Fitting a minibinder around a helical proline

A proline sat within a helix on the target, its ring offering a small nonpolar surface between a threonine and a leucine. Around it lay the site of interest, a mixture of small, hydrophobic and charged side chains. The target was an alpha-helical coiled-coil protein from the Terrabacteria group, possibly a single domain of it, and the binder had 64 residues. All the structures were predicted, and every change in binding was a computer model's judgement of them, with nothing measured.

The target sequence: MTLYLVEDDRQERTKEEVSEILERIATLASKSQGELIEALIGETEGRLFLIIKAIDRASLEQVLENAGLGWQLIKEMRLIGQDLATVRERKDKANYLVQWNLPPGLTMETYLQRKAEKTPLYAQVPEVSFERTYVCEDLSKCLCFYDSPDEAAVKRAREVVGAPIDSLTSIENIHP

The starting binder: QPFPFSEEDFAEFARDFIEFMQQEGELSEEEAEDFFEFFLRNYEDFRDGNLTFEEILEEWKRKQ

Predicted starting complex, target first:
């Protein structure tokens, strides 16, 4: 069982239309032994982000096609510093998403060491809660989720941990 | 209680390493238990800034 990131444009869909597609995805994923873990809209660019468990990529693509959702990106992901049970309980707490396009030559071992070293430094910005990170298994990028009062606080948190921001957006978690 | 200094949080990062190393075939179940216990013994030194995660990892590797 593998975690996948799926990204696509929201396009001209209403929230109701997105919710209907997500309901179909959740149903179809569960019938194929998978699970829709979370789905969110990035407000700045109007982009959909889905975290889905599936047996493999072919199974995931079939779920998406049958639900009527296209995709611009599918990546295998690893959840860092939190377990899925906690994600399920807390996903609505996160209101900001930061993406970082990881530098070439970084290894997963080095990335994990970095996360362990730097994460405690978030205590220097106590108004921000770091919620979770997903990192692409191919090390192309990572997604960091925050509960934060505003963008400026997220930027301060990123400075403190020495992590670049290639994209920062407010997010809304969508419940099917 | 703001992350990030709890022993539970540190344990989770240790588990991330265990999962990665097991996927790479670099860690038996017995070695995983030893790794986890070793890292937790060093939590207070990590919390207090006396040791980095990398230093703890290198020490564990040296003892193997």
């Amino acid at each position: 069982m593998t975690l996948y990131l799926v990204e696509d444009d929201r396009q001209e869909r209403t929230k109701e239309e997105v919710s209907e597609i997500l309901e179909r995805i959740a149903t179809l994923a569960s019938k194929s032994q998978g699970e829709l873990i979370e789905a969110l809209i990035g407000e700045t660019e109007g982009r959909l982000f889905l975290i889905i468990k599936a047996i493999d990529r072919a199974s995931l693509e079939q779920v998406l096609e049958n639900a009527g959702l296209g995709w611009q990106l599918i990546k295998e992901m690893r959840l860092i510093g939190q377990d899925l049970a906690t994600v399920r309980e807390r996903k609505d707490k996160a209101n900001y998403l930061v993406q970082w396009n990881l530098p070439p030559g970084l290894t997963m071992e080095t990335y994990l060491q970095r996360k362990a070293e730097k994460t405690p430094l978030y205590a220097q910005v106590p108004e921000v809660s770091f919620e979770r990170t997903y990192v692409c298994e191919d090390l192309s990028k990572c997604l960091c989720f925050y509960d934060s009062p505003d963008e400026a606080a997220v930027k301060r948190a990123r400075e403190v941990v020495g992590a670049p921001i290639d994209s920062l957006t407010s997010i809304e978690n969508i419940h099917p | 209680q703001p992350f990030p200094f709890s022993e539970e949080d540190f344990a989770e990062f240790a588990r991330d390493f265990i999962e990665f190393m097991q996927q790479e075939g670099e860690l038996s179940e017995e070695e995983a238990e030893d790794f986890f216990e070793f890292f937790l013994r060093n939590y207070e030194d990590f919390r207090d800034g006396n040791l980095t995660f990398e230093e703890i990892l290198e020490e564990w590797k040296r003892k193997q």

That proline was the target's P120. In the starting model, the binder's F5, in the N-terminal loop, and F46, in the second helix, both rested against it. The binder's first helix laid F13, F17 and F20 along the target, and its third helix approached the target's E109, Q113 and E117. Each trial altered the best design so far, the incumbent, and was compared with it.

The first trial, P4G, was predicted to be neutral. The binder's P4 had leaned on the target's A123 from the N-terminal loop, while glycine made no lasting contact. Neither that small nonpolar touch nor the stiffness of proline seemed to count for much here. The starting design remained the incumbent.

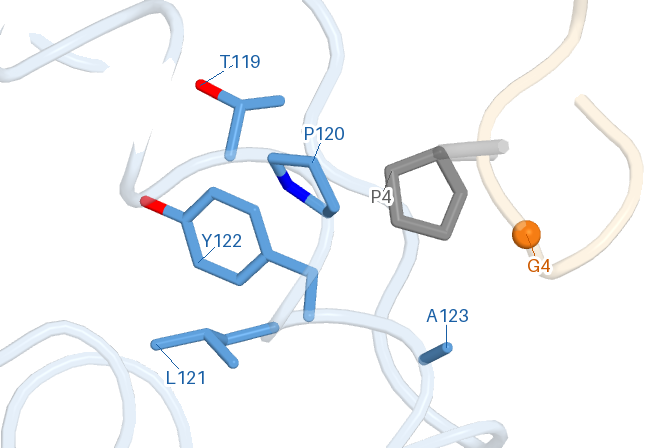
P4G beside target residues T119 to A123, with the old side chain in gray, the new one in orange and the target's residues in blue. Throughout, dashed lines are the polar contacts of just the one model drawn; some don't hold up in repeat predictions, and the text doesn't count them.

Trial 2 made F13W, and the variant ranked lower. From the first helix, F13 had lain against the target's I80, G81, K115, A116 and T119. With tryptophan, the model could not settle on a binding arrangement. The larger double ring may have been too bulky for a space that accommodated phenylalanine.

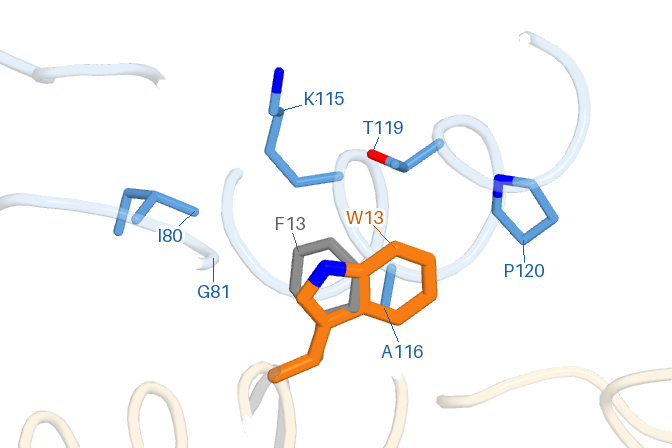
F13W laid onto the earlier design's pose, among target residues I80, G81, K115, A116, T119 and P120.

F13E, in trial 3, was predicted to be deleterious, and it too left the binder without a reliable placement. One might have hoped for a glutamate to pair with the target's K115. But lysine also has a long hydrocarbon stem, and the likely cost of pressing a charge against I80 and A116 would be the loss of water around it, along with the packing the ring had supplied.

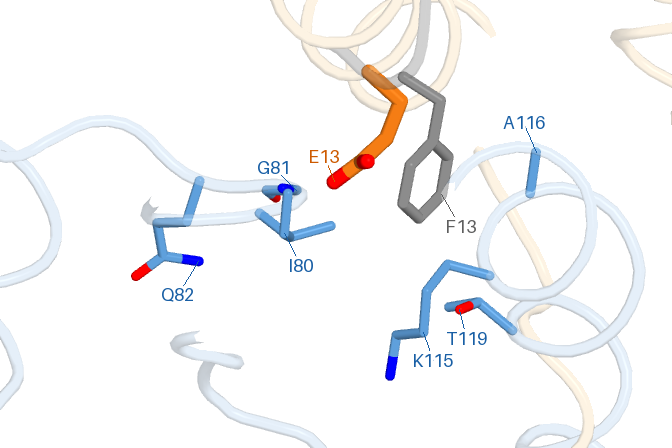
F13E laid onto the earlier design's pose, near target residues I80, G81, Q82, K115, A116 and T119.

With E19S + Q23Y in trial 4, the binder became less likely to bind, by the model. Both positions were in the first helix near the target's R78, which E19 had only grazed and to which Q23 had made a hydrogen bond. No trustworthy complex emerged. Losing that bond, or a negative charge near the arginine, could have mattered, but the two substitutions could not be separated.

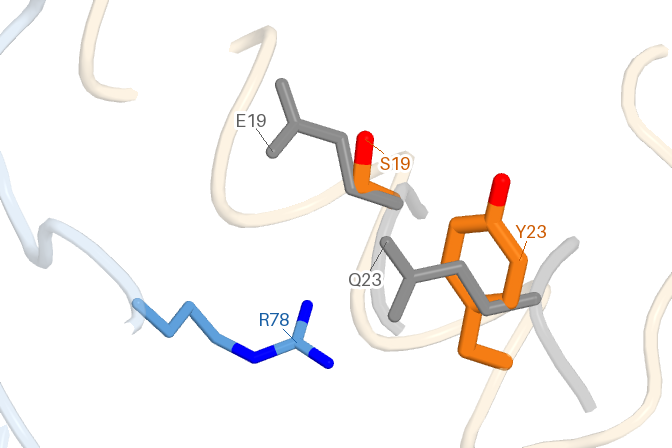
E19S + Q23Y laid onto the earlier design's pose, next to the target's R78.

Trial 5 introduced F20W and left the ranking essentially unchanged. Tryptophan in this part of the first helix covered the same target residues as phenylalanine had: R78, M108, E109 and L112. Elsewhere, the binder's L57 gained a contact with E109, while its E58 came near that same negative charge. Position 20 apparently had room for a larger ring but no clear use for it, and the incumbent kept F20.

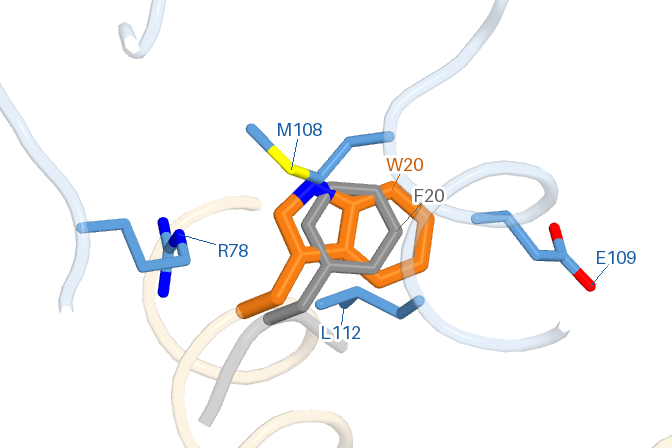
F20W against target residues R78, M108, E109 and L112.

The modelled interface deteriorated with F5E + Q23E in trial 6. The binder's F5 had rested on the target's P120 and its Q23 had hydrogen-bonded to R78, but the variant could not be placed with confidence. Glutamate is a plausible partner for arginine and a poor one for a proline ring, so position 5 was the likelier culprit, although this pairing could not establish that.

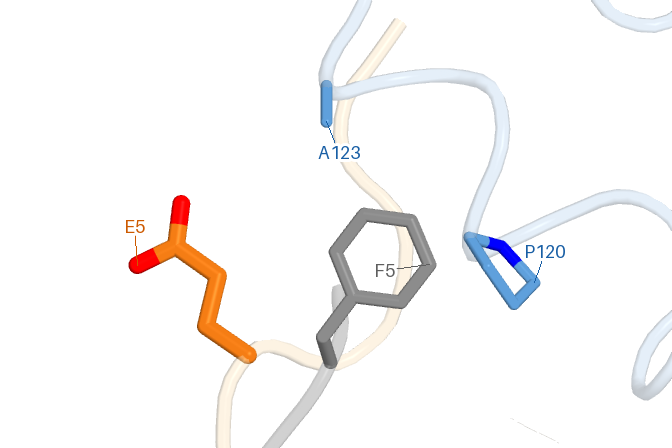
F5E laid onto the earlier design's pose, near the target's P120 and A123.

Trial 7, F53G, was expected to reduce affinity. At the start of the third helix, F53 had packed against the target's A116 and E117, with a backbone hydrogen bond to E117. Glycine gave no dependable pose. It removed the whole side chain, and its flexibility may also have loosened the helix that presented the backbone.

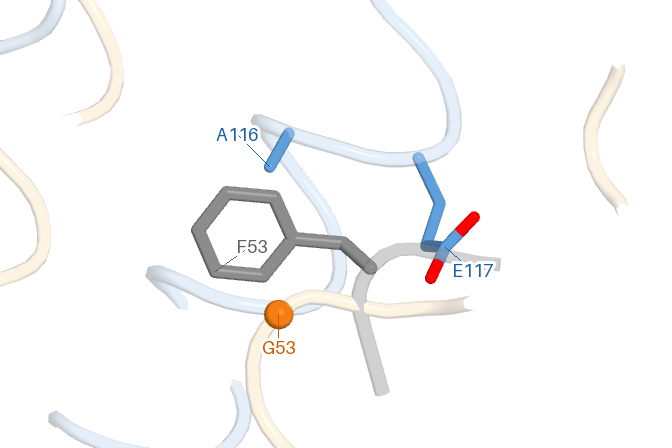
F53G laid onto the earlier design's pose, beside the target's A116 and E117.

F53V followed in trial 8 and ranked below the incumbent, again without a convincing complex. Valine was hydrophobic and could in principle make the same backbone bond to the target's E117, but it had a much shorter reach. In this version of the binder, that may have left too little packing near A116.

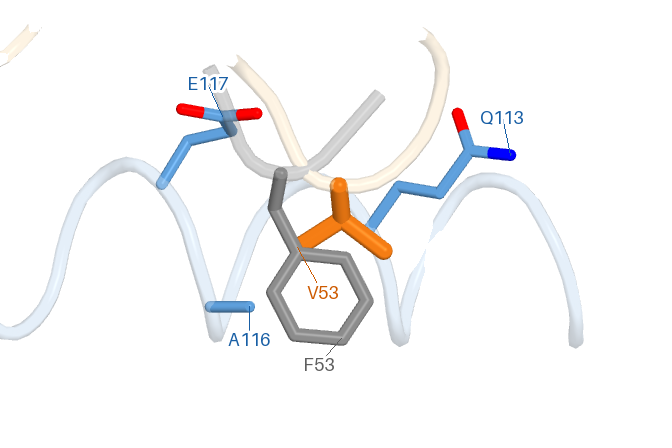
F53V laid onto the earlier design's pose, near target residues Q113, A116 and E117.

Trial 9 reversed a charge with K61E, which was predicted to be deleterious. The binder's K61, late in the third helix, had formed a salt bridge with the target's E109, and the variant's placement was uncertain. Turning an attraction into a potential repulsion between two carboxylates was a reasonable explanation.

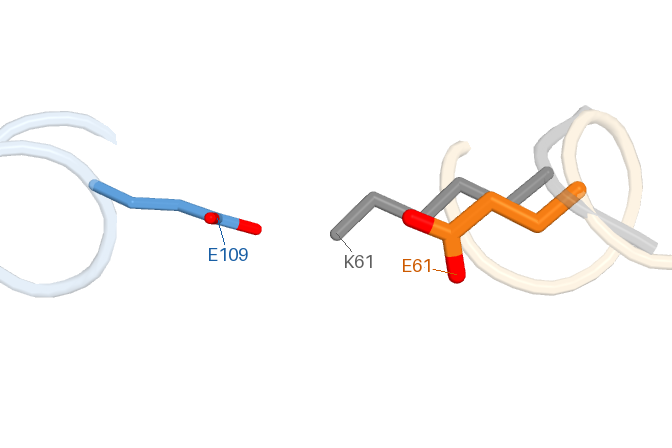
K61E laid onto the earlier design's pose, beside the target's E109.

In trial 10, F5Y made binding less likely, by the model. The only addition was a hydroxyl on the ring that had met the target's P120, yet no secure arrangement was found. Perhaps the hydroxyl lacked room or a polar partner, though there were no new contacts to confirm either idea.

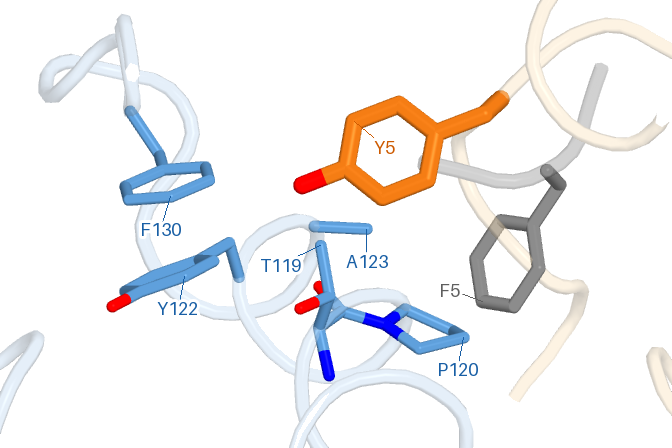
F5Y laid onto the earlier design's pose, among target residues T119, P120, Y122, A123 and F130.

F13I ranked lower in trial 11. Isoleucine preserved the nonpolar character of the position, but the model no longer placed the binder reliably on the patch around the target's I80 and T119. A larger ring, a charge and a branched aliphatic chain had now all fared worse, suggesting that the size and flat shape of phenylalanine mattered as well as its hydrophobicity.

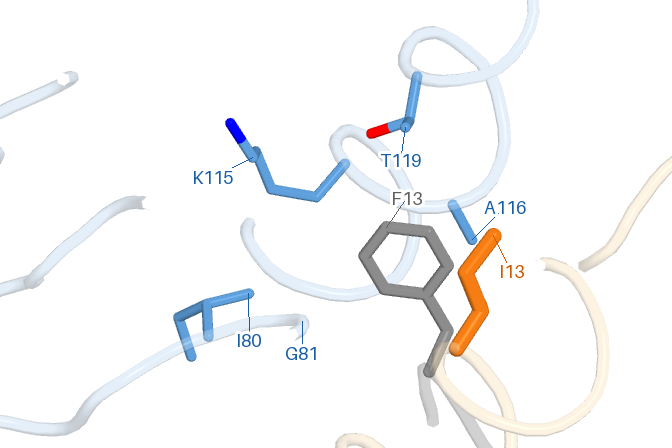
F13I among target residues I80, G81, K115, A116 and T119.

Trial 12 made F3T, and the modelled interface improved. In the N-terminal loop, F3 had touched the target's T119, whereas threonine had no persistent partner. The binder also lost the contacts of its T52 with the target's E117 and of its L57 with Q113. These losses did not explain the gain, though a small polar residue may simply have suited the loop better. F3T was carried forward in the new incumbent.

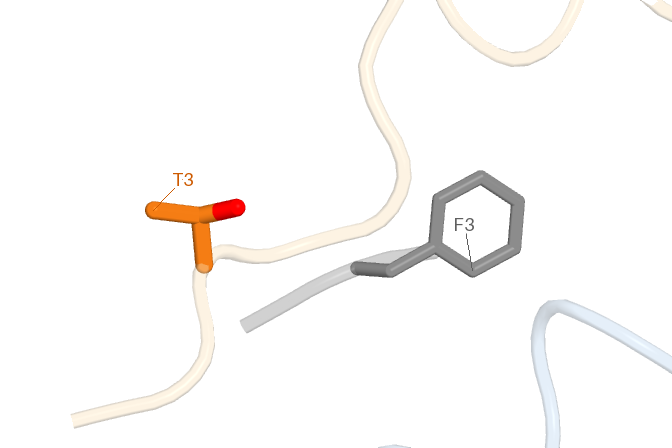
F3T with the old binder laid onto the new pose, where no target residue was close enough to be drawn.

F46M, in trial 13, ranked far higher. In the incumbent, F46 had reached from the second helix to the target's E117 and P120. Methionine touched the same residues, but the binder shifted on the target. Its P2 now met E127, and its T3 made a hydrogen bond to R90 and a backbone hydrogen bond to S129. Meanwhile, the binder's F13 lost contact with A116, and its E12 drew away from Q82 and the like-charged D83.

A flexible methionine may have let the binder settle where a rigid ring had not, bringing the N-terminal loop within reach of new partners. The hydroxyl of T3 was well suited to bonding with an arginine. This design, with F3T + F46M, became the incumbent.

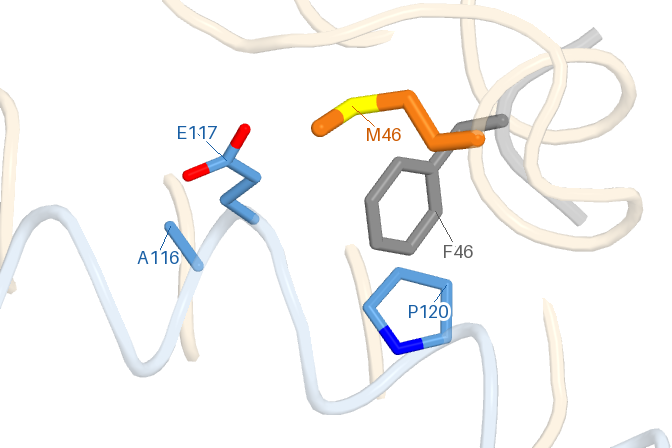
F46M with the old binder laid onto the new pose, beside target residues A116, E117 and P120.

Trial 14 combined F5L + F20L, which was expected to reduce affinity sharply. By now the binder's F5 was nestled among the target's T119, P120, Y122, A123 and F130, while its F20 covered M108, E109 and L112. With both rings replaced by leucine, the model found no credible pose. Reduced packing was a plausible cause, but the loss could not be divided between the positions.

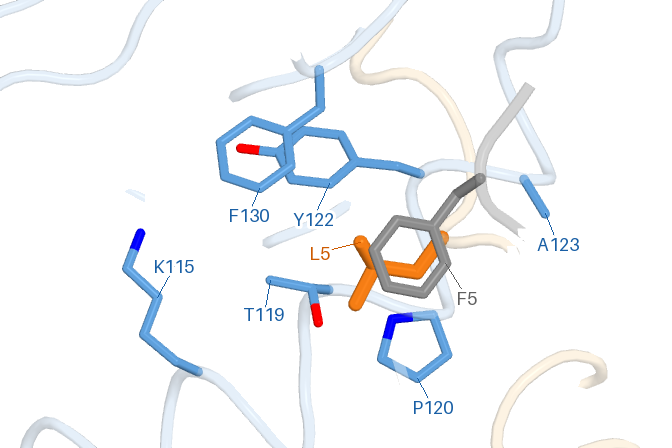
F5L laid onto the earlier design's pose, among target residues K115, T119, P120, Y122, A123 and F130.

F5M alone, in trial 15, was predicted to be strongly deleterious, and the binder's position again became uncertain. The exchange that had helped at position 46 did not transfer. Near the target's P120, Y122 and F130, a flat ring probably offered close packing and aromatic interactions that a flexible chain could not reproduce.

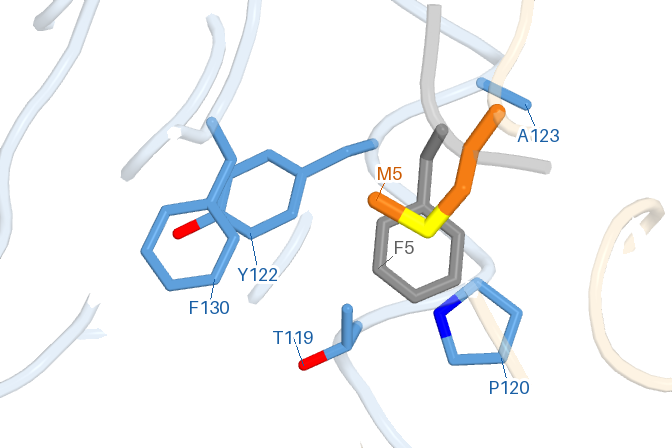
F5M among target residues T119, P120, Y122, A123 and F130.

Trial 16 paired E12G + F53V and was predicted to be beneficial. In the first helix, E12 had packed against the target's G81, which glycine only brushed. V53 kept what F53 had in this pose: contacts with Q113 and E117, and the backbone bond to E117. The binder's T52 regained E117, while its Y43 left P120.

Valine had ranked lower in trial 8, so context evidently mattered. Position 53 now faced Q113 and E117 rather than A116 and E117, perhaps making a large ring unnecessary, or E12G may have offset a cost. Neither substitution could take the credit alone, and both entered the incumbent.

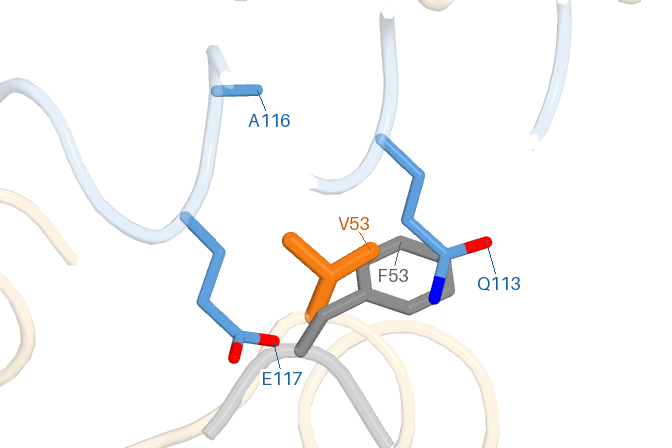
F53V beside target residues Q113, A116 and E117.

With F5V + F17Y in trial 17, the modelled interface deteriorated greatly. V5 still touched the target's T119, Y122 and F130, but lost P120 and A123. In the first helix, Y17 kept L112 and Q113 but gave up A116, which the binder's F13 picked up. The hydrogen bond from T3 to the target's R90 also disappeared. A valine too short to anchor the loop would fit the other results at position 5, although the tyrosine could also have contributed.

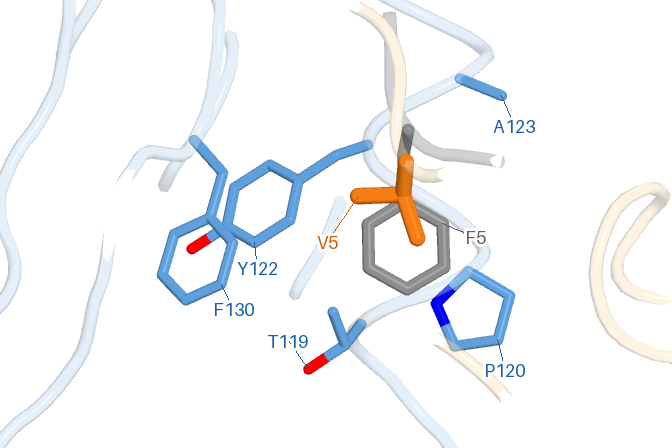
F5V among target residues T119, P120, Y122, A123 and F130.

The best design was therefore the one from trial 16, carrying F3T + E12G + F46M + F53V. It ranked far above the start, and its interface was predicted with confidence.

The final binder: QPTPFSEEDFAGFARDFIEFMQQEGELSEEEAEDFFEFFLRNYEDMRDGNLTVEEILEEWKRKQ

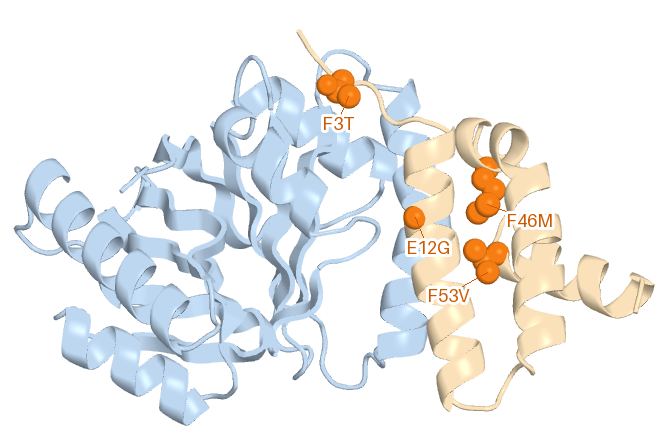
The whole final complex, with the target in pale blue, the binder in pale orange and the side chains that differ from the start as orange spheres.

For this target, the predictions favored a row of nonpolar rings on the binder. Phenylalanine was preferred at position 5, among the target's P120, Y122 and F130, and at position 13, against I80, G81, K115 and T119. F17 and F20 continued the row over L112 and M108. Tryptophan was tolerated at 20, and the evidence for phenylalanine at 17 came only from a paired substitution.

Around those rings, the predictions favored a flexible methionine at 46 against the target's E117 and P120, and a small polar threonine at 3, which came to bond with R90 and S129. Position 53 supplied packing and a backbone bond to E117, with valine accepted only in the later design, alongside G12. They disfavored every replacement tried at 5 and 13, glycine at 53 in the starting design, and an acid at 61 facing the target's E109.